The target was a YdhG-like domain-containing protein from Pseudomonadota.

Target sequence: MAKKSIQELLDDVRLLGDEQFSLLEPVRALVKQTIPAVTEEVKYGGIMFSSGQPFCGVFAYKHHVSVEFSNGARIPDSLGHLEGAGKGRRHIKLHSAEDINTKKLAHYLPLALEAARGAA

Starting minibinder sequence: MVEYSSLNEAEKKFVDLHIKLARLIRGLSGLSEKEREKQNETIARKDDKLEDLFDDLDDDERERASEYIMQWRASQ

Predicted complex (target, then binder):
Amino acid sequence: MAKKSIQELLDDVRLLGDEQFSLLEPVRALVKQTIPAVTEEVKYGGIMFSSGQPFCGVFAYKHHVSVEFSNGARIPDSLGHLEGAGKGRRHIKLHSAEDINTKKLAHYLPLALEAARGAA
Amino acid sequence: MVEYSSLNEAEKKFVDLHIKLARLIRGLSGLSEKEREKQNETIARKDDKLEDLFDDLDDDERERASEYIMQWRASQ
């Protein structure tokens, strides 16, 4: 079974464009800063983060980065930045690094972990 | 081993588009600047569609599609 490393994924994202890479890295750093001792693995073409449970994935697309929360429907969303209509998954789309702050990504990360642990 | 014929319709749509996009992206370095600009527009439109398809897959579908794509990558 051949698993893609984080570095291989980052190299692929650079082929999409430097802008996507420049957005992906701050998001990845924020997750690791906000949730101590997370693990990361490449899955589904993105980075899946876990702390006991998988709780979010980060996916680079041509014009945005999507941060998906596996149990996003369980996250209280008074701020209203979560998108998605599925049974459990929600996401936030980031079109620039400024969106990390304006869409309050750091607020959602610990809530996403709590939601994932509560659903387990 | 996951065979293409064992995939459902949603999984097939996703893997087909994923593989097409992977080939387009790998081909970017071989293109002129003008050709690359046009190809990037195509990639952007298909990437938006790929995201929509991915969002609609359930967890089992995502695992099966991912396994198929990994098998395809290993065969390259």

All structures and binding outcomes described here came from computation, and none was measured.

## Candidate 1

The first mutation was M to R at binder position 70, where the methionine in helix 3 only grazed target M1 and A2. The result was a large predicted loss, and the binder could not be placed reliably. Such faint contacts did not explain so large an effect.

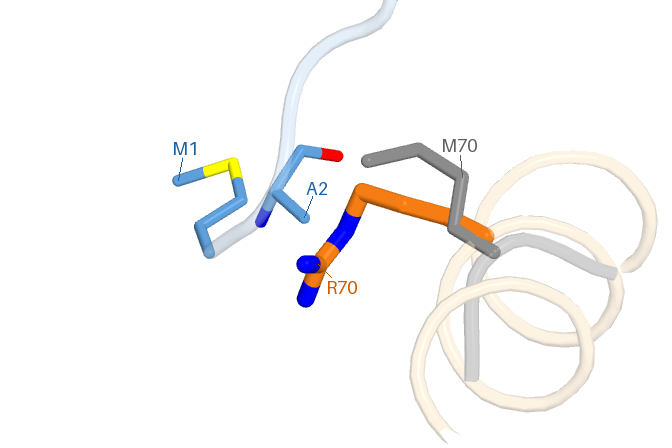
M to R at position 70, overlaid on the parent's pose, with the old side chain gray, the new one orange and target M1 and A2 blue. The close-ups each come from a single predicted structure, whose polar contacts are dashed; the discussion ignores those that don't recur across predictions.

## Candidate 2

This candidate combined E to Q at position 51 with R to L at position 73. In helix 2, E51 lay against target Y61, hydrogen-bonded to H64 and formed a salt bridge with K93; in helix 3, R73 rested on target K4. Predicted binding was far weaker, with no dependable pose. Both mutations removed a charge, and either could have been responsible.

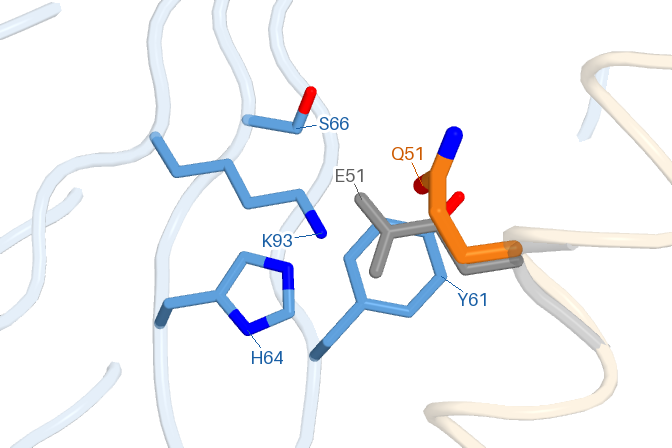
E to Q at position 51, overlaid on the parent's pose beside target Y61, H64, S66 and K93.

## Candidate 3

R to L at position 73 was next made alone, replacing the arginine that touched the similarly charged target K4. It was predicted to diminish binding sharply, and left the binder's placement uncertain. Relieving repulsion was apparently insufficient, perhaps because leucine offered no polar group to this charged patch.

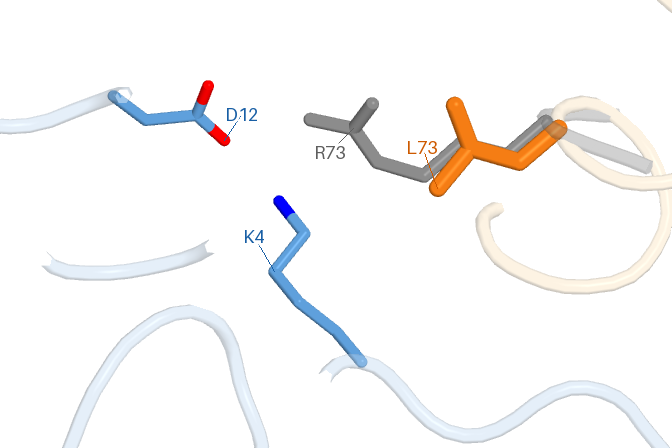
R to L at position 73, overlaid on the parent's pose near target K4 and D12.

## Candidate 4

R to K at position 62 altered a helix 3 residue that lay against target Y44 and R89 and paired with the acidic E68. A large predicted loss followed, without a well-defined complex. Since the charge was retained, arginine's reach and flat guanidinium group probably mattered.

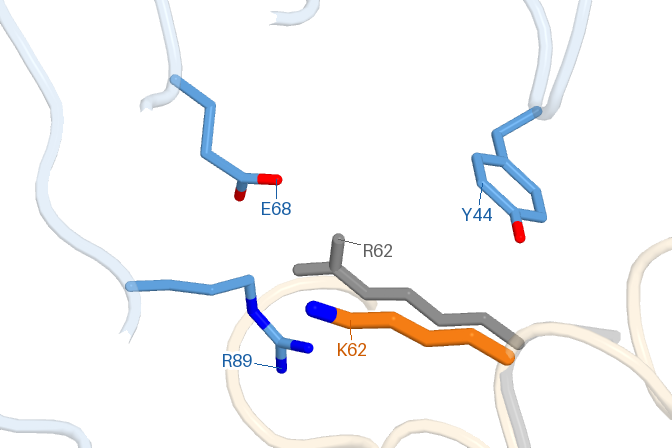
R to K at position 62, overlaid on the parent's pose with target Y44, E68 and R89.

## Candidate 5

In helix 1, L to K at position 28 replaced a leucine that scarcely reached target L15. Predicted binding was stronger, and this candidate became the parent. The lysine hydrogen-bonded to the backbone of target L15 and L16, where a helix end likely left carbonyls available. These bonds seemed to outweigh both its proximity to the positive target K62 and the loss of binder N40's hydrogen bond to that residue.

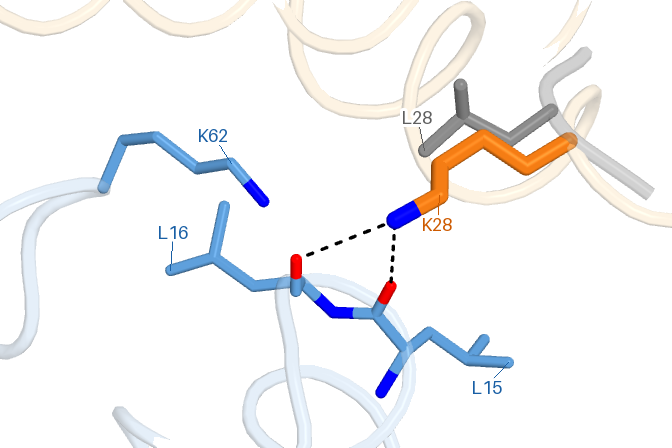
L to K at position 28, with target L15, L16 and K62.

## Candidate 6

Helix 2 received N to Y at position 40 and A to F at position 44. Both original residues touched target K62, and A44 also met H63. The pair gave a predicted loss and was dropped. F44 retained only the K62 contact, and Y40 found no consistent partner. Binder L50 and E51 gained contacts with target Y61 and S66 respectively, but binder K28 lost its backbone hydrogen bonds, suggesting that the added bulk shifted the binder.

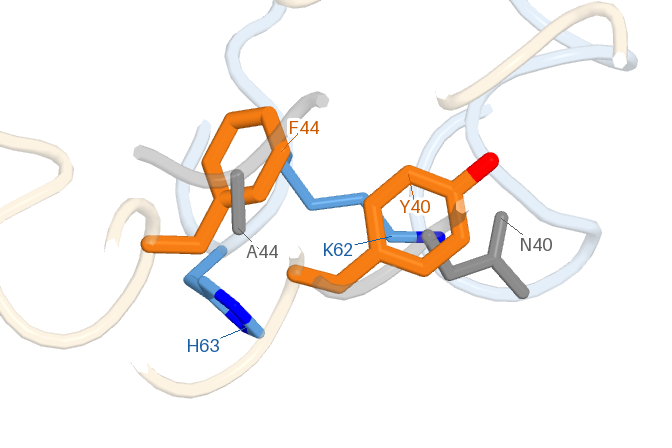
N to Y at position 40 and A to F at position 44, with target K62 and H63.

## Candidate 7

D to Q at position 47 was paired with F to Y at position 54, both in helix 2. D47 contacted target Y61 and K62 and hydrogen-bonded to the latter's backbone, while F54 sat against target Y44 and F59. Predicted binding was much weaker, and no reliable pose emerged. A hydroxyl may have been unwelcome among the aromatic rings, although the two effects could not be separated.

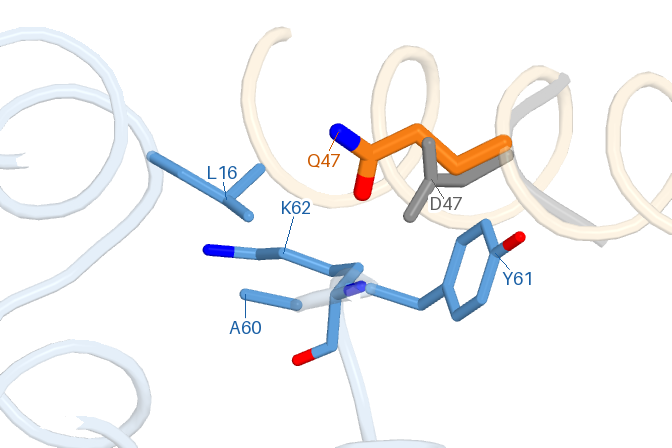
D to Q at position 47, overlaid on the parent's pose near target L16, A60, Y61 and K62.

## Candidate 8

D to A at position 47 trimmed the same aspartate beside target Y61 and K62. This was predicted to diminish binding greatly, and the complex was poorly defined. Alanine presumably gave up the hydrogen bond while being too small to compensate through packing.

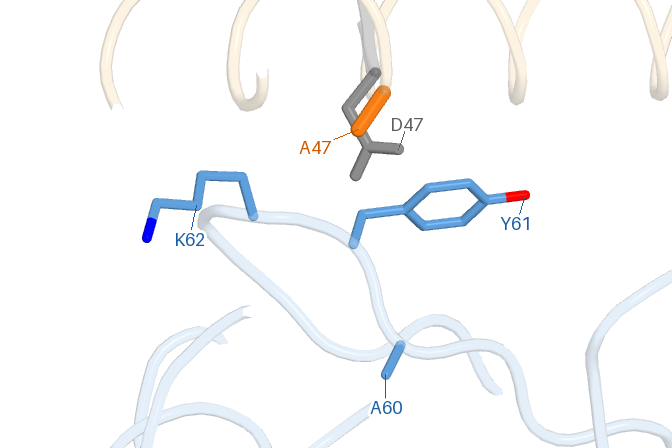
D to A at position 47, overlaid on the parent's pose with target A60, Y61 and K62.

## Candidate 9

E to Q at position 51 and R to L at position 73 recurred on the parent carrying K28. E51 still engaged target Y61, H64 and K93, and R73 still touched K4. The predicted loss was again large, with no trustworthy placement, so the bonds from binder K28 evidently could not offset this pair.

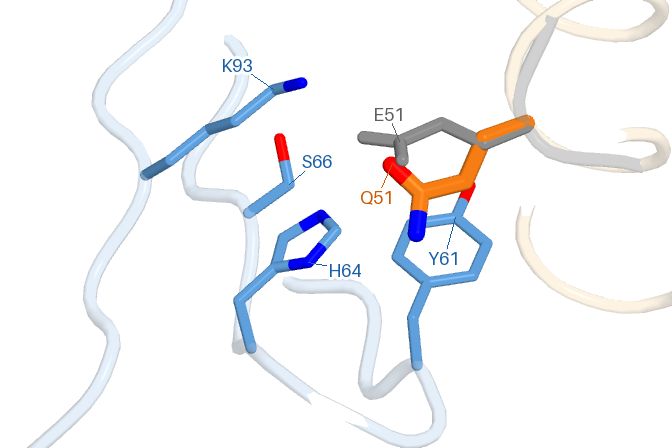
E to Q at position 51, overlaid on the parent's pose among target Y61, H64, S66 and K93.

## Candidate 10

K to T at position 28 accompanied E to D at position 51. The lysine had bonded to the backbone of target L15 and L16, and the glutamate to H64 and K93 alongside Y61. Predicted binding was far weaker, and the binder had no clear position. Both shorter side chains may have fallen short of their partners, but neither was tested alone.

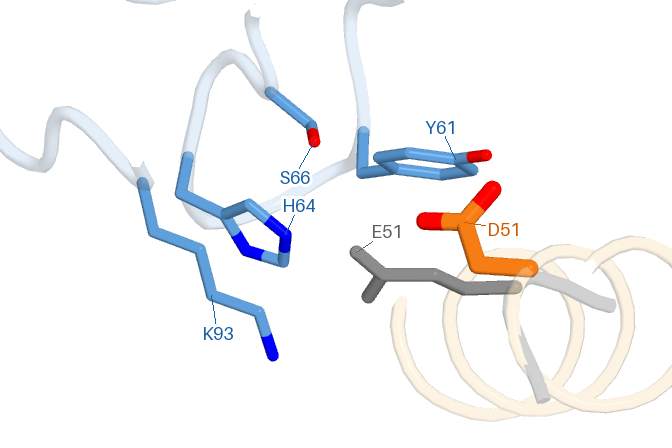
E to D at position 51, overlaid on the parent's pose beside target Y61, H64, S66 and K93.

## Candidate 11

A single mutation, E to N at position 51, replaced the partner of target Y61, H64 and K93. It brought a large predicted loss and no dependable complex. Shorter and neutral, asparagine could not form the salt bridge and probably struggled to reach H64.

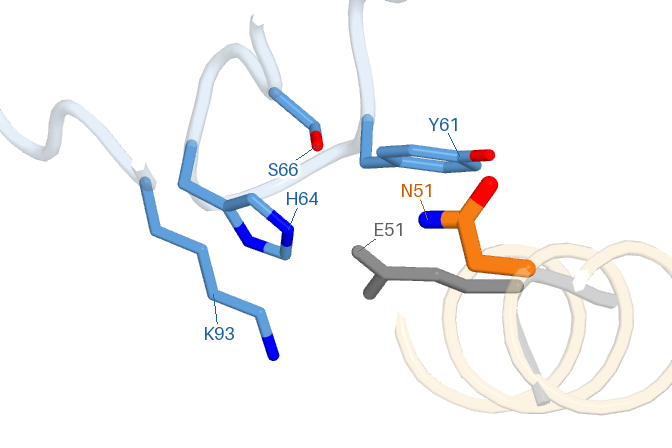
E to N at position 51, overlaid on the parent's pose with target Y61, H64, S66 and K93.

## Candidate 12

S to N at binder position 66 changed a helix 3 serine resting on target Y44. The mutation was predicted to boost binding and was carried forward. Asparagine touched both target K43 and Y44 and hydrogen-bonded to the Y44 backbone. Its longer reach likely repaid the packing lost between binder D47 and target K62, and between binder E63 and target Y44.

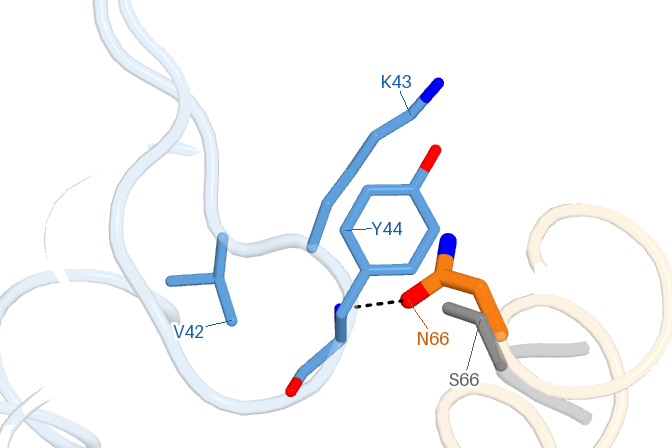
S to N at position 66, with target V42, K43 and Y44.

## Candidate 13

D to M at position 47 replaced an aspartate that now touched target Y61 and bonded to the K62 backbone. A predicted gain made this the new parent. Methionine lacked the hydrogen bond but nestled against target L16, Y61 and K62. Elsewhere, binder M70 gained contacts with target K3 and K4, while binder I43 and A44 lost some packing. Given the alanine result, a long nonpolar chain appeared able to replace the bond where a short one could not.

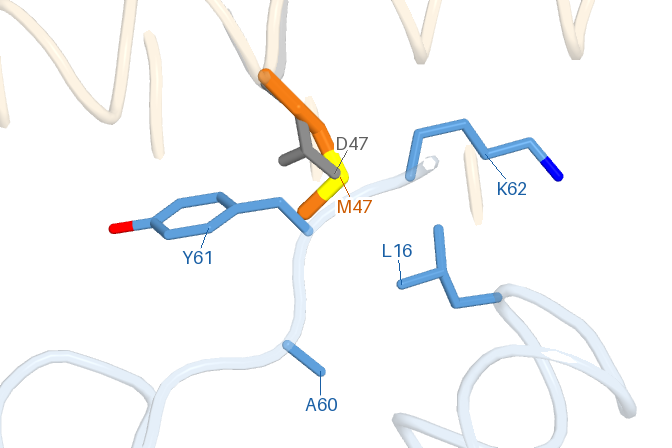
D to M at position 47, with target L16, A60, Y61 and K62.

## Candidate 14

E to N at position 51 was repeated on this parent, whose glutamate still met target Y61, H64 and K93. Once more, predicted binding was much weaker and the pose uncertain. The contacts added by binder M47 and N66 had apparently not made the glutamate dispensable.

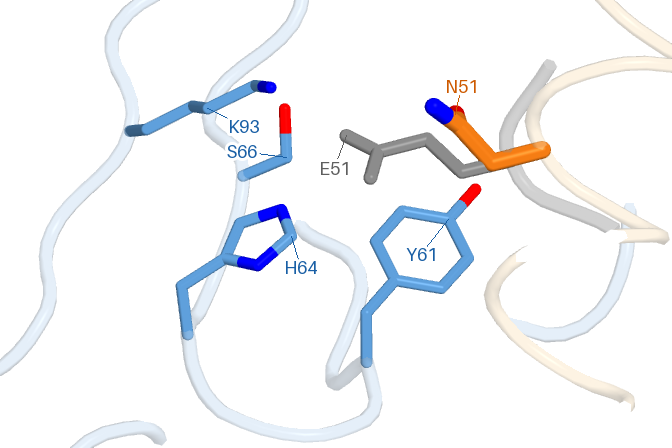
E to N at position 51, with target Y61, H64, S66 and K93.

## Candidate 15

F to E at position 54 exchanged the ring lying against target Y44 and F59 for an acid. The predicted loss was large, and no convincing placement was found. The likely causes were the missing aromatic packing and the cost of burying a charge.

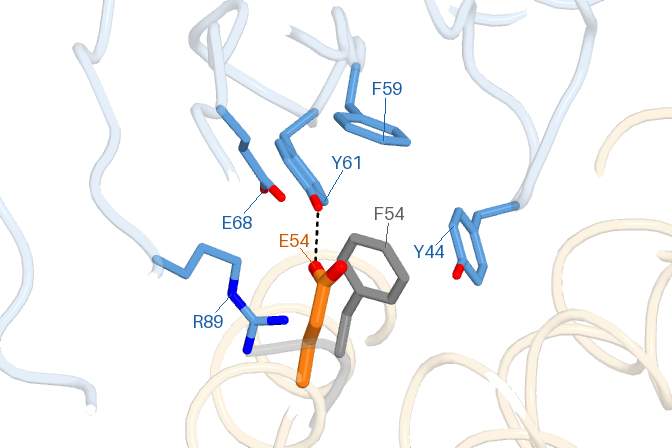
F to E at position 54, with target Y44, F59, Y61, E68 and R89.

## Candidate 16

R to E at position 62 reversed the charge of a residue that touched target Y44, paired with E68 and lay near the positive R89. It was predicted to diminish binding severely. The glutamate formed a salt bridge with target R89 but lost Y44 and E68, and binder D59 lost its own bridge to R89. Binder F54 gained contacts while M47 and M70 lost some. As with lysine, the replacement seemed unable to reproduce arginine's combination of packing and ion pairing.

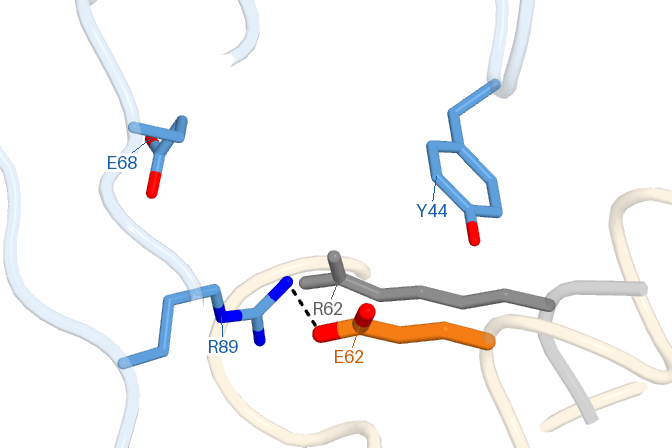
R to E at position 62, with target Y44, E68 and R89.

## Candidate 17

F to W at position 54 came with D to Y at position 59. Binder F54 lay against target Y44 and F59, and binder D59, in helix 3, paired with target R89. Predicted binding was far weaker. Tryptophan kept the aromatic contacts and added a hydrogen bond to target E68, whereas tyrosine merely brushed target S70 and R89. The missing salt bridge was a plausible cause, though tryptophan's bulk could not be excluded.

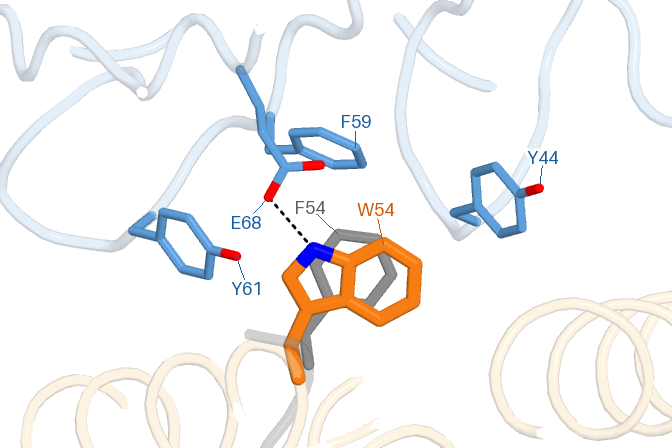
F to W at position 54, with target Y44, F59, Y61 and E68.

## Candidate 18

D to E at position 55 was combined with R to Y at position 73. D55, in helix 2, sat near the acidic target E68 and made a backbone hydrogen bond with R89; R73 touched target K4 and by now paired with D12. Together the mutations yielded a predicted gain and were kept. E55 preserved the backbone bond without the close approach to E68. Y73 lay against and hydrogen-bonded to target K4, and binder R26 took over the D12 salt bridge, albeit near K4. Reduced repulsion or the new hydrogen bond, which leucine could not offer, may have helped, but neither mutation could be credited alone.

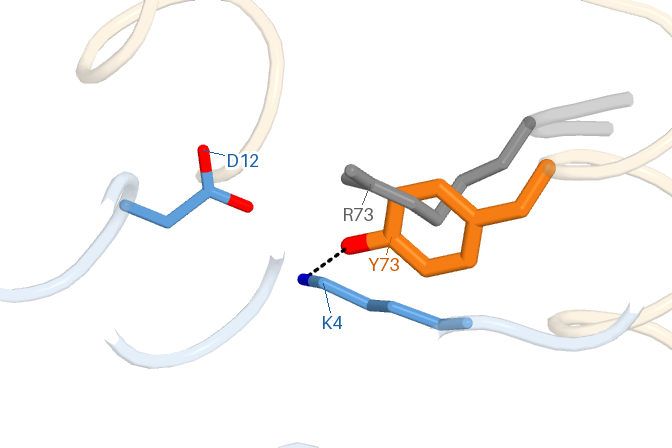
R to Y at position 73, with target K4 and D12.

## The resulting design

Candidate 18 was the best overall. It carried K28, M47, E55, N66 and Y73, had a confidently modelled interface, and showed much stronger predicted binding than the starting design.

Final sequence: MVEYSSLNEAEKKFVDLHIKLARLIRGKSGLSEKEREKQNETIARKMDKLEDLFEDLDDDERERANEYIMQWYASQ

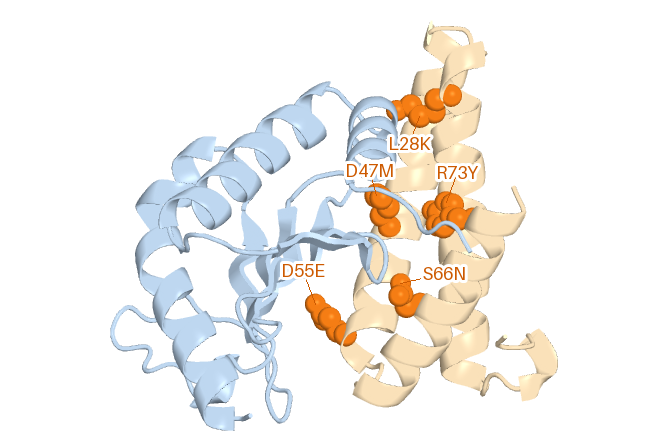
The final complex, with the target pale blue, the binder pale orange and side chains that differ from the start as orange spheres.

The predictions favored a core of three binder residues: glutamate at 51 for target H64 and K93, phenylalanine at 54 for target Y44 and F59, and arginine at 62 for target Y44 and E68. Around these, they rewarded side chains that hydrogen-bonded to the target backbone, namely lysine at 28 and asparagine at 66, and a long nonpolar methionine at 47. Support for glutamate at 55, aspartate at 59 and tyrosine at 73 came only from paired mutations.

The predictions disfavored asparagine at 51, an acid at 54, lysine or glutamate at 62, alanine at 47, arginine at 70, leucine at 73, and aromatic rings at 40 and 44 together. Overall, they favored side chains that matched the target in reach and shape as well as in charge.